User: The target is the damage-inducible protein DinB from Sphingobacteriaceae.

Target sequence: MKAFFKEALVYNHDTNQQFARLLTENQGLERAHELFGHILSAHHIWNARLQAVTPQFAVWQNVSAGDYAVVDKENYGASISILDNVDLEAIIAYKTTKGDAFKNRVRDVLFHVINHSTYHRAQIASEFKRAGLGVPASDWIMYKRNLKG

Starting antibody Fv, numbered sequentially along each chain: VH: EVQLQESGPSLVKPSQTLSLTCSVTGDSVKSGLWSWIRKFPGNKLEYMGYISFLGTKYYHPSLKSRISITRDTSKNQYYLQLNSVTTEDTATYYCARYPYDYWGQGTSVTVSS VL: DIVLTQSPATLSVTPGDSVSLSCRASQSVRHLLHWYQQKSHESPRLLIKYASIRVSGIPSRFSGSGSGTDFTLSINSVETEDFGMYFCQQDLGFTVTFGGGTKLEIK

Predicted starting complex, target first:
């Protein structure tokens, strides 16, 4: 199971780096930039929860486009480090920004990071299409097809 | 303009600790990912690790037991410490900012008796 | 780790020649492949990012192509200032890795 999550985190990192590049080239897509900042901020918050530390970003942090690649790289490195050191079946407790308390299995949190990022990247792709811009297919199976080169 | 400058000893004895400093101007070590990269004789480049704007550290697995990367945000510096060096650690050491558009000049370190 | 194999190890050319340098990855790195130039007594200089995007200030004679496992750096009409080492680097795998380099030298 850890090998699968490493592959999923690599996918997420690759895909986020591509979106960071595309968004840097298209700075007028305001909603797309808000969504990508949220992808990056939420990933950071989940990493902080898994490490039992205080998050340093708000849920809808305004992230400058110049920082997208750097923040994604930090999130990716932290998630790989977490994965190497956690029990996937362990339960973590956390509070939302509203103070509501929840418990989840580590494996479900890691899956949520991938799933949540994919959900919002689909919204970003819609913003590109609405603006008449191309965006490469970025869902999991398309990623797997493109690995052959 | 971002500038990085390595400093430290050019000669270290085997089994000792190599300590290097990267001084940064034109940017803050509280912003970005700050890496150490070395080039061996024969032009082989090896990525060693980084410290992030959050203070999170990543180390190459082959070095993880011996390496430490730290920073001092008040001096705008970050540091490499490599323990238990051998002659195989002889290299030119670079500091660099991710995504590696800015590099220091490099500092040559020889590990020898 | 993802191994990057560069070929040829040395390429001897006359100024004005057009050349291609190869980088092959042991597994797909998609577009997360970057090219650097390093001249004697200098630090590496980023030329091409994401396989094909030339960095601002890099002459248009440099271009990159490829994706997945096979990548090419092209120099159209080599100038005397272009001689030196060229490295590829990938950032898709957990561990950043570099190729062994290609030396571009005057014939």
């Amino acid at each position: 199971m850890k090998a699968f999550f490493k592959e999923a985190l690599v996918y997420n990192h690759d895909t986020n780096q591509q979106f960071a590049r595309l968004l840097t080239e298209n700075q007028g897509l305001e909603r797309a930039h808000e969504l990508f900042g949220h992808i990056l901020s939420a990933h950071h918050i989940w990493n902080a929860r898994l490490q039992a530390v205080t998050p340093q970003f708000a849920v809808w942090q305004n992230v400058s486009a110049g920082d997208y690649a750097v923040v994604d790289k930090e999130n990716y490195g932290a998630s790989i480090s977490i994965l190497d050191n956690v029990d996937l079946e362990a339960i973590i407790a956390y509070k939302t920004t509203k103070g509501d308390a929840f418990k989840n299995r580590v494996r479900d949190v890691l899956f949520h990071v991938i799933n949540h990022s994919t959900y919002h990247r689909a919204q970003i792709a819609s913003e590109f299409k609405r603006a008449g811009l191309g965006v490469p297919a970025s869902d999991w199976i398309m990623y797997k097809r493109n690995l052959k080169g | 303009e971002v500038q990085l400058q390595e400093s430290g000893p050019s000669l270290v004895k085997p089994s000792q600790t190599l300590s290097l400093t990267c001084s940064v101007t034109g940017d803050s070590v509280k912003s970005g990912l700050w890496s150490w990269i070395r080039k061996f004789p024969g032009n082989k480049l090896e990525y060693m690790g980084y410290i992030s704007f959050l203070g999170t550290k990543y180390y190459h697995p082959s070095l993880k037991s011996r390496i430490s990367i730290t920073r001092d945000t008040s001096k705008n510096q970050y540091y490499l410490q490599l323990n238990s060096v051998t002659t195989e650690d002889t290299a030119t050491y670079y500091c660099a900012r991710y995504p590696y558009d800015y590099w220091g000049q490099g500092t040559s370190v020889t590990v020898s008796s | 780790d993802i191994v990057l194999t560069q070929s040829p190890a040395t390429l001897s050319v006359t100024p004005g020649d057009s050349v291609s340098l190869s980088c092959r990855a042991s597994q797909s790195v998609r577009h997360l492949l970057h090219w650097y130039q390093q001249k004697s007594h200098e630090s590496p200089r980023l030329l091409i990012k994401y396989a094909s995007i030339r960095v601002s200030g890099i002459p248009s004679r440099f271009s990159g192509s490829g994706s997945g496992t096979d990548f090419t750096l092209s120099i159209n009409s080599v100038e005397t200032e272009d001689f030196g080492m060229y490295f590829c680097q990938q950032d898709l795998g957990f561990t950043v890795t570099f190729g062994g380099g290609t030396k571009l030298e005057i014939k």

Reply: All structures and binding effects here are computed predictions, not measurements.

User: Evaluate heavy-chain Leu54Thr/Thr56Arg: better, worse or equivalent? Leu54 touches target His44, Gln56 and Glu74, and Thr56 hydrogen-bonds to Glu74.

Reply: A better predicted binder, and the new baseline. Thr54 hydrogen-bonds to target Glu74, while Arg56 forms a salt bridge with it and reaches Gly77 and Ala78. Surrounding that carboxylate with donors probably helps.

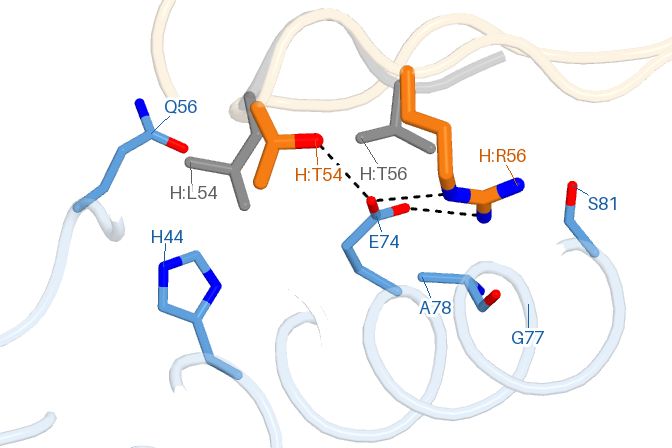
Heavy-chain Leu54Thr/Thr56Arg near target Glu74, with old side chains gray, new ones orange and target residues blue. Throughout, dashed lines are the polar contacts of just the one model drawn; the text follows the consensus of the predictions, so the two can differ.

User: With heavy-chain Tyr98Trp and light-chain Phe94Gln/Val96Glu, does the binder become less sticky? Tyr98 meets target Ala69, Val70 and Lys73, Phe94 meets Gly77 and Ile80, and Val96 grazes Lys73.

Reply: No, it is predicted to be stickier and becomes the baseline. Trp98 keeps the same partners and Gln94 retains Ile80. Glu96 adds a salt bridge to target Lys73, a plausible but unisolated contributor.

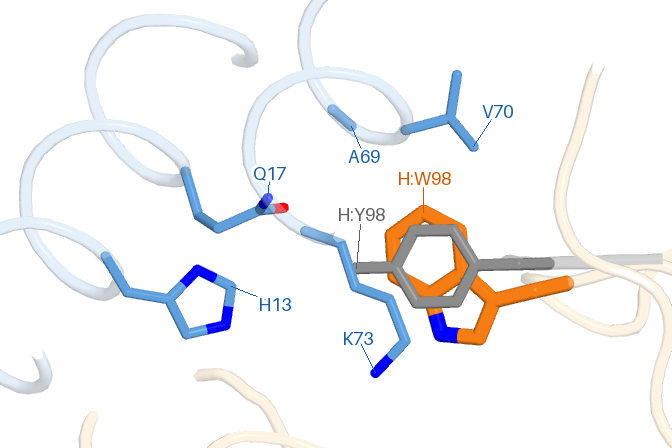
Heavy-chain Tyr98Trp beside target Ala69, Val70 and Lys73.

User: Can heavy-chain Tyr50Arg/Ser52Asn/Phe53Tyr out-bind the baseline? Tyr50 skims target Lys73 and Gly77, Ser52 hydrogen-bonds to Glu74, and Phe53 contacts Phe57, Val71 and Glu74.

Reply: No, it falls far short in the prediction. Arg50 pairs with target Glu74 but sits near positive Lys73. Asn52 still bonds to Glu74, Tyr53 meets Val70 and Glu74, and heavy-chain Thr54 loses its hydrogen bond. Repulsion and crowding may both contribute.

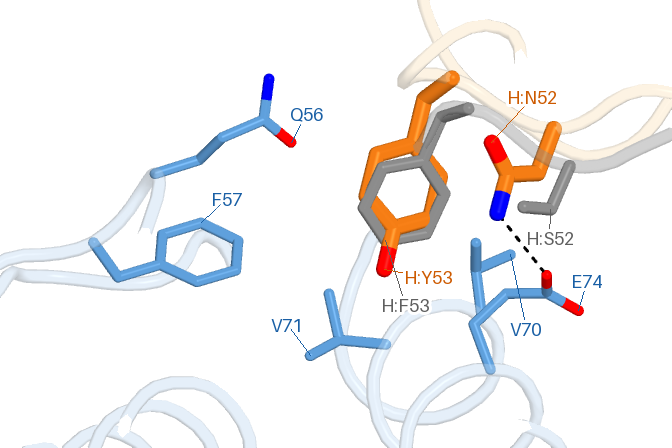
Heavy-chain Ser52Asn/Phe53Tyr near target Val70 and Glu74.

User: Should light-chain Arg30Gly/Ala51Ile/Gly93Asp bind worse? Arg30 forms a salt bridge with target Asp14, touches Tyr143 and bonds to Asn146's backbone. The others have no steady contact.

Reply: No, it should bind better, and becomes the baseline. Gly30 gives up the salt bridge, Ile51 makes no steady contact, and Asp93 brushes target Tyr76. Light-chain His31 gains hydrogen bonds to target Asp14, so removing arginine may let the loop settle differently.

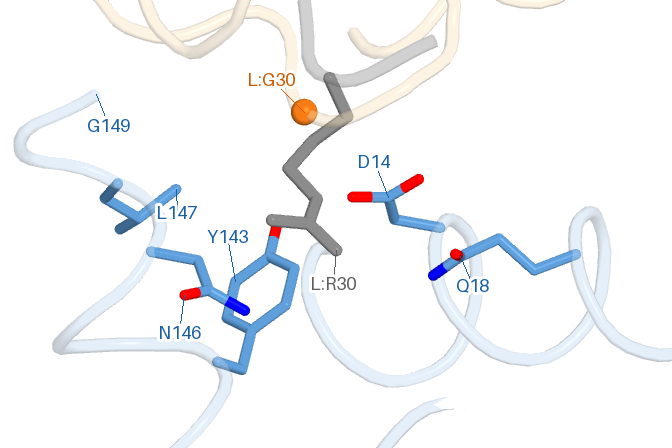
Light-chain Arg30Gly near target Asp14, Tyr143 and Asn146.

User: Summarise the effect of heavy-chain Leu33Ile with light-chain Tyr50Arg. Leu33 touches target Val70 and Lys73, while Tyr50 hydrogen-bonds to Gln17 and rests against Arg21.

Reply: Predicted binding is essentially unaltered, so the baseline stays. Ile33 keeps both contacts. Arg50 pairs with target Asp14 but approaches Arg21, so attraction and repulsion may cancel.

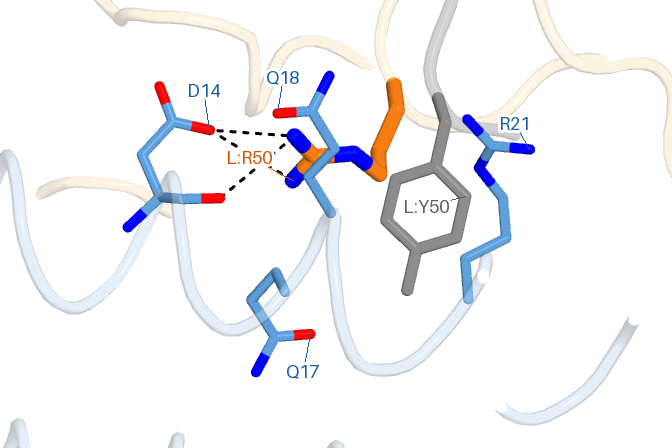
Light-chain Tyr50Arg among target Asp14, Gln17 and Arg21.

User: Could heavy-chain Leu33Tyr/Arg56Asn with light-chain His31Thr tighten the hold? Leu33 touches target Val70 and Lys73, Arg56 pairs with Glu74, and His31 bonds to Asp14 and Gln18.

Reply: No, the modelled hold is much looser. Tyr33 and Asn56 hydrogen-bond to target Glu74, but the salt bridge goes. Thr31 keeps Asp14 and loses Gln18, and light-chain Tyr50 loses its bond to Gln17. These losses may add up.

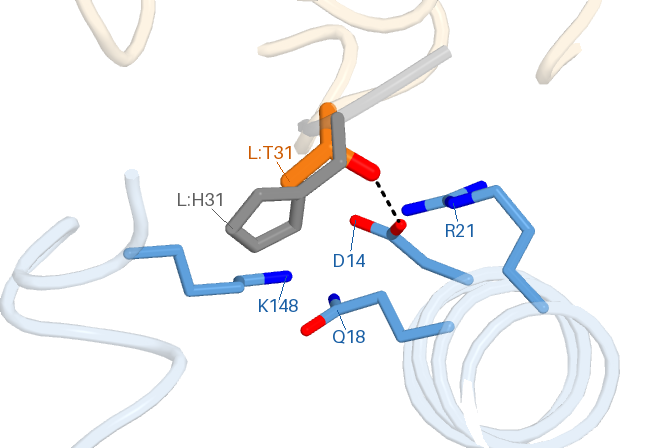
Light-chain His31Thr beside target Asp14 and Gln18.

User: How does heavy-chain Thr54Leu/Arg56Ile/Trp98Tyr compare? Thr54 and Arg56 hold target Glu74, and Trp98 covers Ala69, Val70 and Lys73.

Reply: It is predicted to be equivalent. Ile56 only grazes target Glu74, but Leu54 touches Gln56 and Glu74, and Tyr98 adds a hydrogen bond to Gln17. These may offset the lost salt bridge.

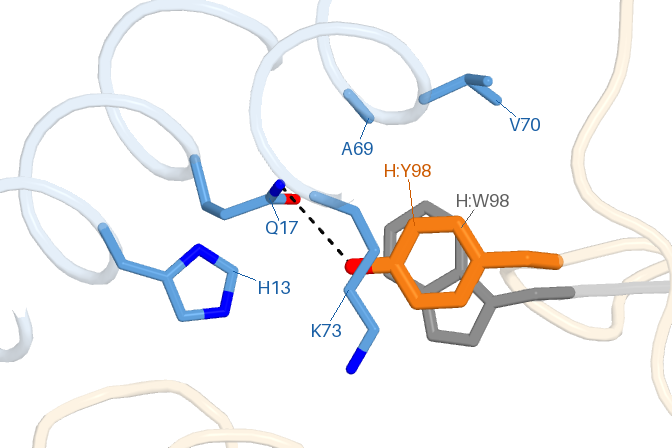
Heavy-chain Trp98Tyr near target Gln17, Val70 and Lys73.

User: Does heavy-chain Ser52Gln/Arg56Asn make it less sticky? Ser52 hydrogen-bonds to target Glu74, and Arg56 forms a salt bridge there.

Reply: Yes, far less sticky by prediction. Gln52 merely touches target Glu74, and Asn56 offers a neutral hydrogen bond. Light-chain bonds to target Gln17 and Gln18 also vanish, suggesting that the bulkier Gln52 may shift the fit.

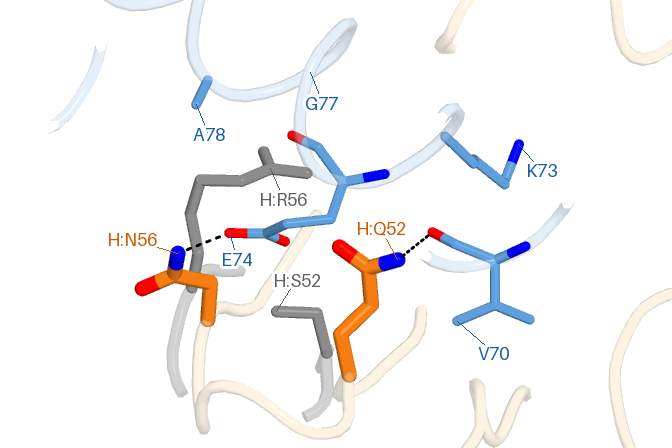
Heavy-chain Ser52Gln/Arg56Asn around target Glu74.

User: Can heavy-chain Thr54Lys/Arg56Lys with light-chain Leu32His beat the baseline? Thr54 and Arg56 grip target Glu74, while Leu32 touches His13 and Gln17.

Reply: No, its predicted binding falls far short. His32 bonds to target Asp14, but neither lysine forms a salt bridge with Glu74: Lys56 just touches it, and Lys54 skims Gln56, Phe57 and Gln61. Positive charge alone seems insufficient.

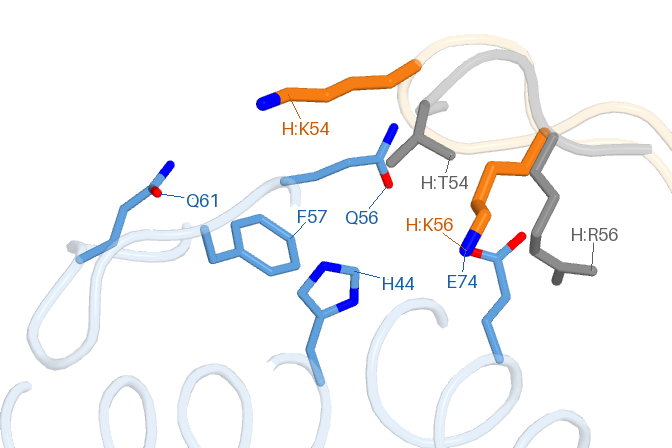
Heavy-chain Thr54Lys/Arg56Lys near target Gln56 and Glu74, with the old binder laid onto the new pose.

User: Should heavy-chain Ser52Ala with light-chain Gln94Thr bind worse? Ser52 bonds to target Glu74, and Gln94 touches Gly77.

Reply: No, it should bind about the same. Ala52 rests against target Glu74, and Thr94 meets Tyr76 and Ile80. Smallness may matter more than the hydroxyl at heavy-chain 52.

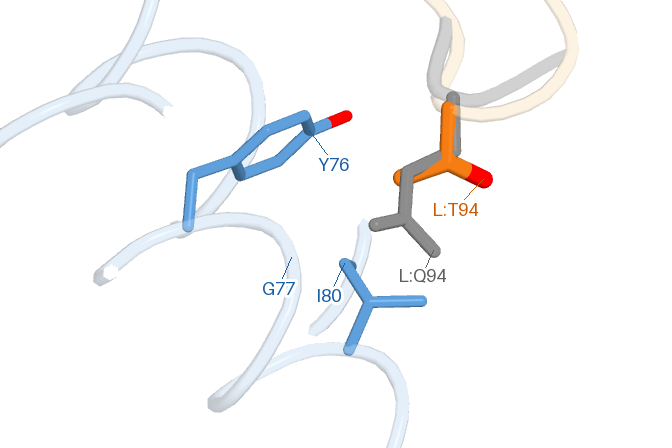
Light-chain Gln94Thr near target Tyr76, Gly77 and Ile80.

User: What follows from heavy-chain Arg56Thr with light-chain Ser52Asp/Val55Ala? Arg56 contacts target Glu74, Gly77 and Ala78, while the others have no steady contact.

Reply: Reduced predicted binding. Thr56 keeps only a hydrogen bond to target Glu74. The light-chain swaps stay off the interface, so losing arginine's charge and reach is the likeliest cause.

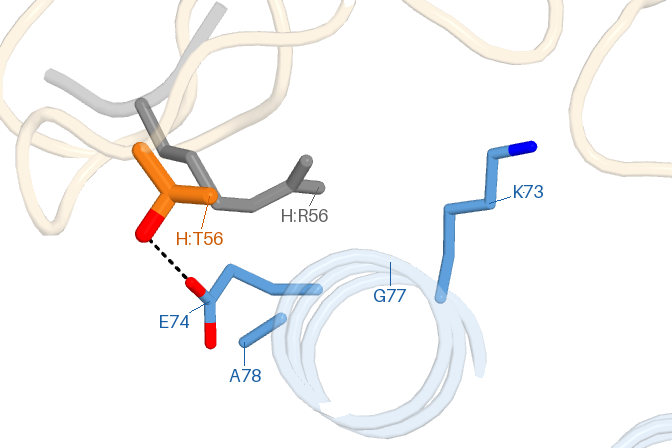
Heavy-chain Arg56Thr near target Glu74, Gly77 and Ala78.

User: Could heavy-chain Ser52Asp/Arg56Leu with light-chain Tyr50Ser give a tighter hold? Ser52 and Arg56 engage target Glu74, and Tyr50 engages Gln17 and Arg21.

Reply: No, a far looser one is predicted. Asp52 puts negative charge beside target Glu74, Leu56 hardly reaches it, and Ser50 has no steady contact. Repulsion probably compounds the lost bonds.

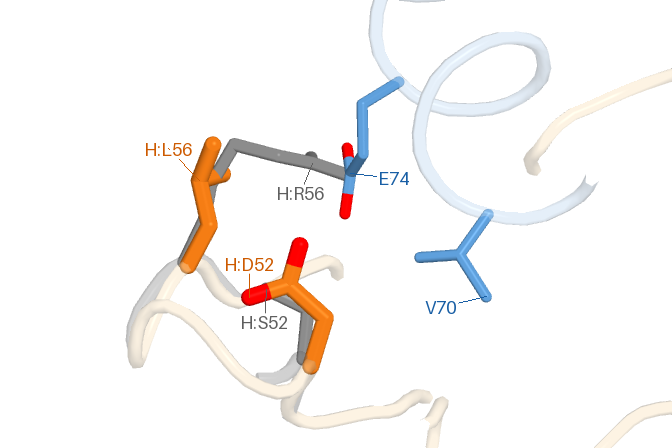
Heavy-chain Ser52Asp/Arg56Leu near target Val70 and Glu74, with the old binder laid onto the new pose.

User: Evaluate light-chain Tyr50Gln/Leu92Phe/Gln94Leu. Tyr50 meets target Gln17 and Arg21, Leu92 touches Val10 and Asp14 and bonds through its backbone to Tyr76, and Gln94 touches Gly77.

Reply: Equivalent, as modelled. Gln50 hydrogen-bonds to target Arg21 and Gln17's backbone, Phe92 preserves leucine's contacts, and Leu94 adds Tyr76 and Ile80. These positions appear accommodating.

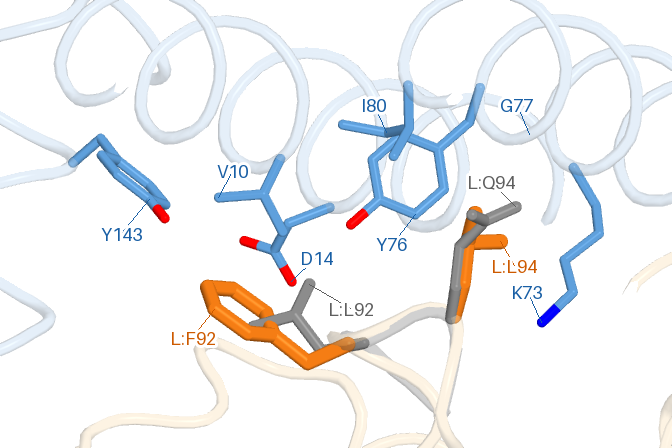
Light-chain Leu92Phe/Gln94Leu near target Val10, Tyr76 and Ile80.

User: Is heavy-chain Gly32Asn/Phe53Tyr with light-chain Ile53Gln less sticky? Gly32 grazes target Val70, Phe53 covers Val70, Val71 and Glu74, and Ile53 touches Arg21.

Reply: No, it is predicted to be about as sticky. All three keep their contacts, which suggests that Phe53Tyr was not the main problem in its earlier design.

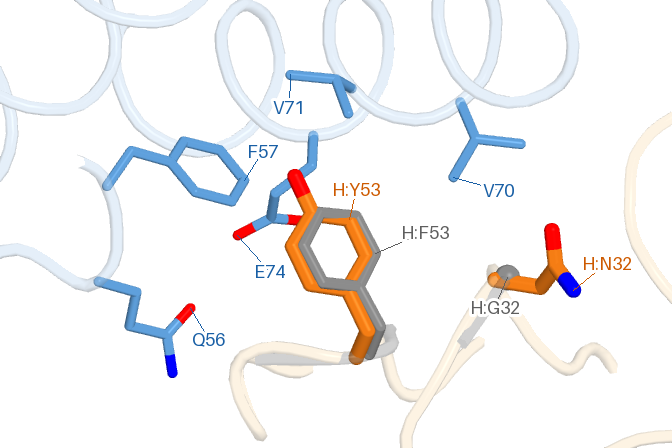
Heavy-chain Gly32Asn/Phe53Tyr near target Val70, Val71 and Glu74.

User: Can light-chain Ser28Gly/Gly30Glu out-bind the baseline? Ser28 touches target Leu147, and Gly30 skims Asp14 and Tyr143.

Reply: No, the prediction is a tie. Gly28 loses its contact. Glu30 reaches target Val10 and Leu147 and bonds to Tyr143, but nearby negative Asp14 may offset those gains.

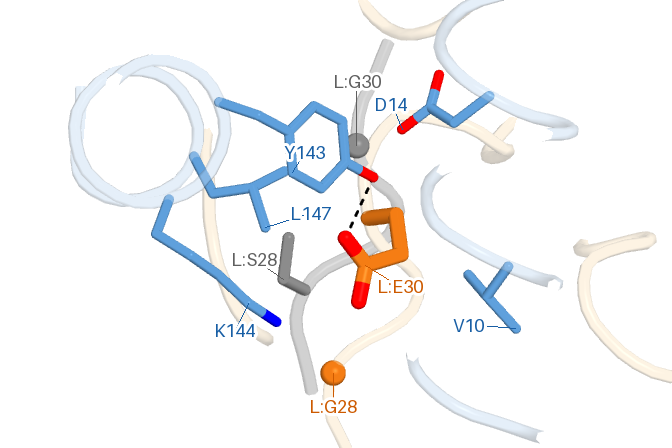
Light-chain Ser28Gly/Gly30Glu near target Asp14, Tyr143 and Leu147.

User: Should heavy-chain Thr54Leu/Arg56Asn with light-chain Gln94Phe bind worse? Thr54 and Arg56 hold target Glu74, and Gln94 touches Gly77.

Reply: No, it should bind about the same. Leu54 touches target Gln56 and Glu74, and Phe94 covers Tyr76, Gly77 and Ile80. Asn56 and heavy-chain Tyr58 both hydrogen-bond to Glu74, perhaps helping to replace the salt bridge.

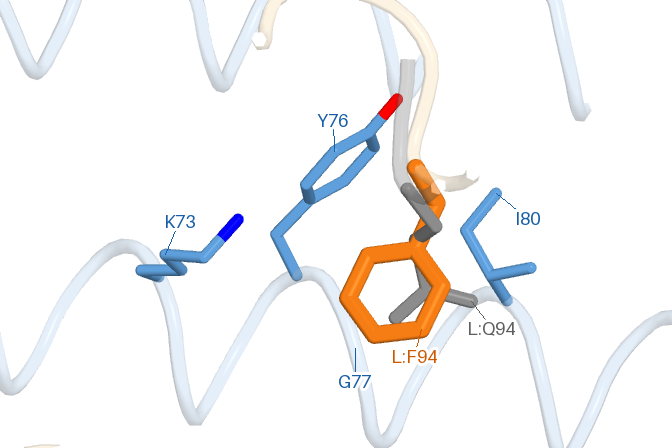
Light-chain Gln94Phe against target Tyr76, Gly77 and Ile80.

User: Summarise heavy-chain Ser52His/Thr54Asn with light-chain Leu92His. Ser52 and Thr54 bond to target Glu74, while Leu92 contacts Val10, Asp14 and Tyr76.

Reply: Greatly reduced predicted binding. The modelled complex is too uncertain to give reliable contacts, so the cause remains unresolved.

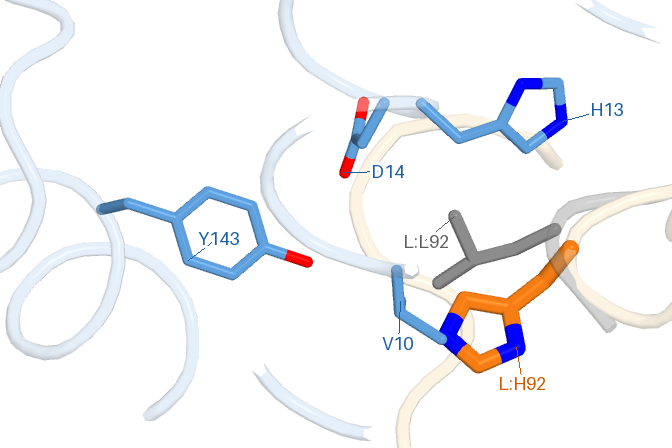
Light-chain Leu92His near target Val10 and Asp14.

User: Which design is best overall, and what does this target want?

Reply: The baseline carrying heavy-chain Leu54Thr/Thr56Arg/Tyr98Trp and light-chain Arg30Gly/Ala51Ile/Gly93Asp/Phe94Gln/Val96Glu is predicted to bind far better than the start, with a confidently modelled interface.

Its sequence is: VH: EVQLQESGPSLVKPSQTLSLTCSVTGDSVKSGLWSWIRKFPGNKLEYMGYISFTGRKYYHPSLKSRISITRDTSKNQYYLQLNSVTTEDTATYYCARWPYDYWGQGTSVTVSS VL: DIVLTQSPATLSVTPGDSVSLSCRASQSVGHLLHWYQQKSHESPRLLIKYISIRVSGIPSRFSGSGSGTDFTLSINSVETEDFGMYFCQQDLDQTETFGGGTKLEIK

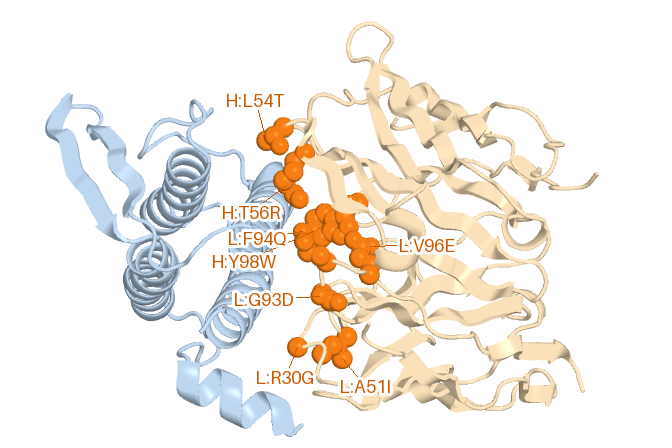
The final complex, target pale blue and binder pale orange, with changed side chains as orange spheres.

The predictions favor surrounding target Glu74 with a small residue at heavy-chain 52, threonine at 54 and arginine at 56. Designs that give up this arginine keep pace only when they carry Leu54 and another swap.

Around target Val70 and Lys73, they favor aliphatic heavy-chain 33, aromatics at heavy-chain 53 and 98, and light-chain Glu96 to pair with the lysine.

Along the target helix from Val10 to Arg21, they favor light-chain His31 bonding to Asp14 and Gln18, a hydrophobic residue at 92, and one at 50 long enough to reach Gln17. Light-chain 30 needs no salt bridge, and 94 accepts polar or hydrophobic side chains.

Although swaps were only tested in groups, the predictions argue against larger or acidic residues at heavy-chain 52, positive charge beside target Lys73, and assuming lysine can stand in for heavy-chain Arg56.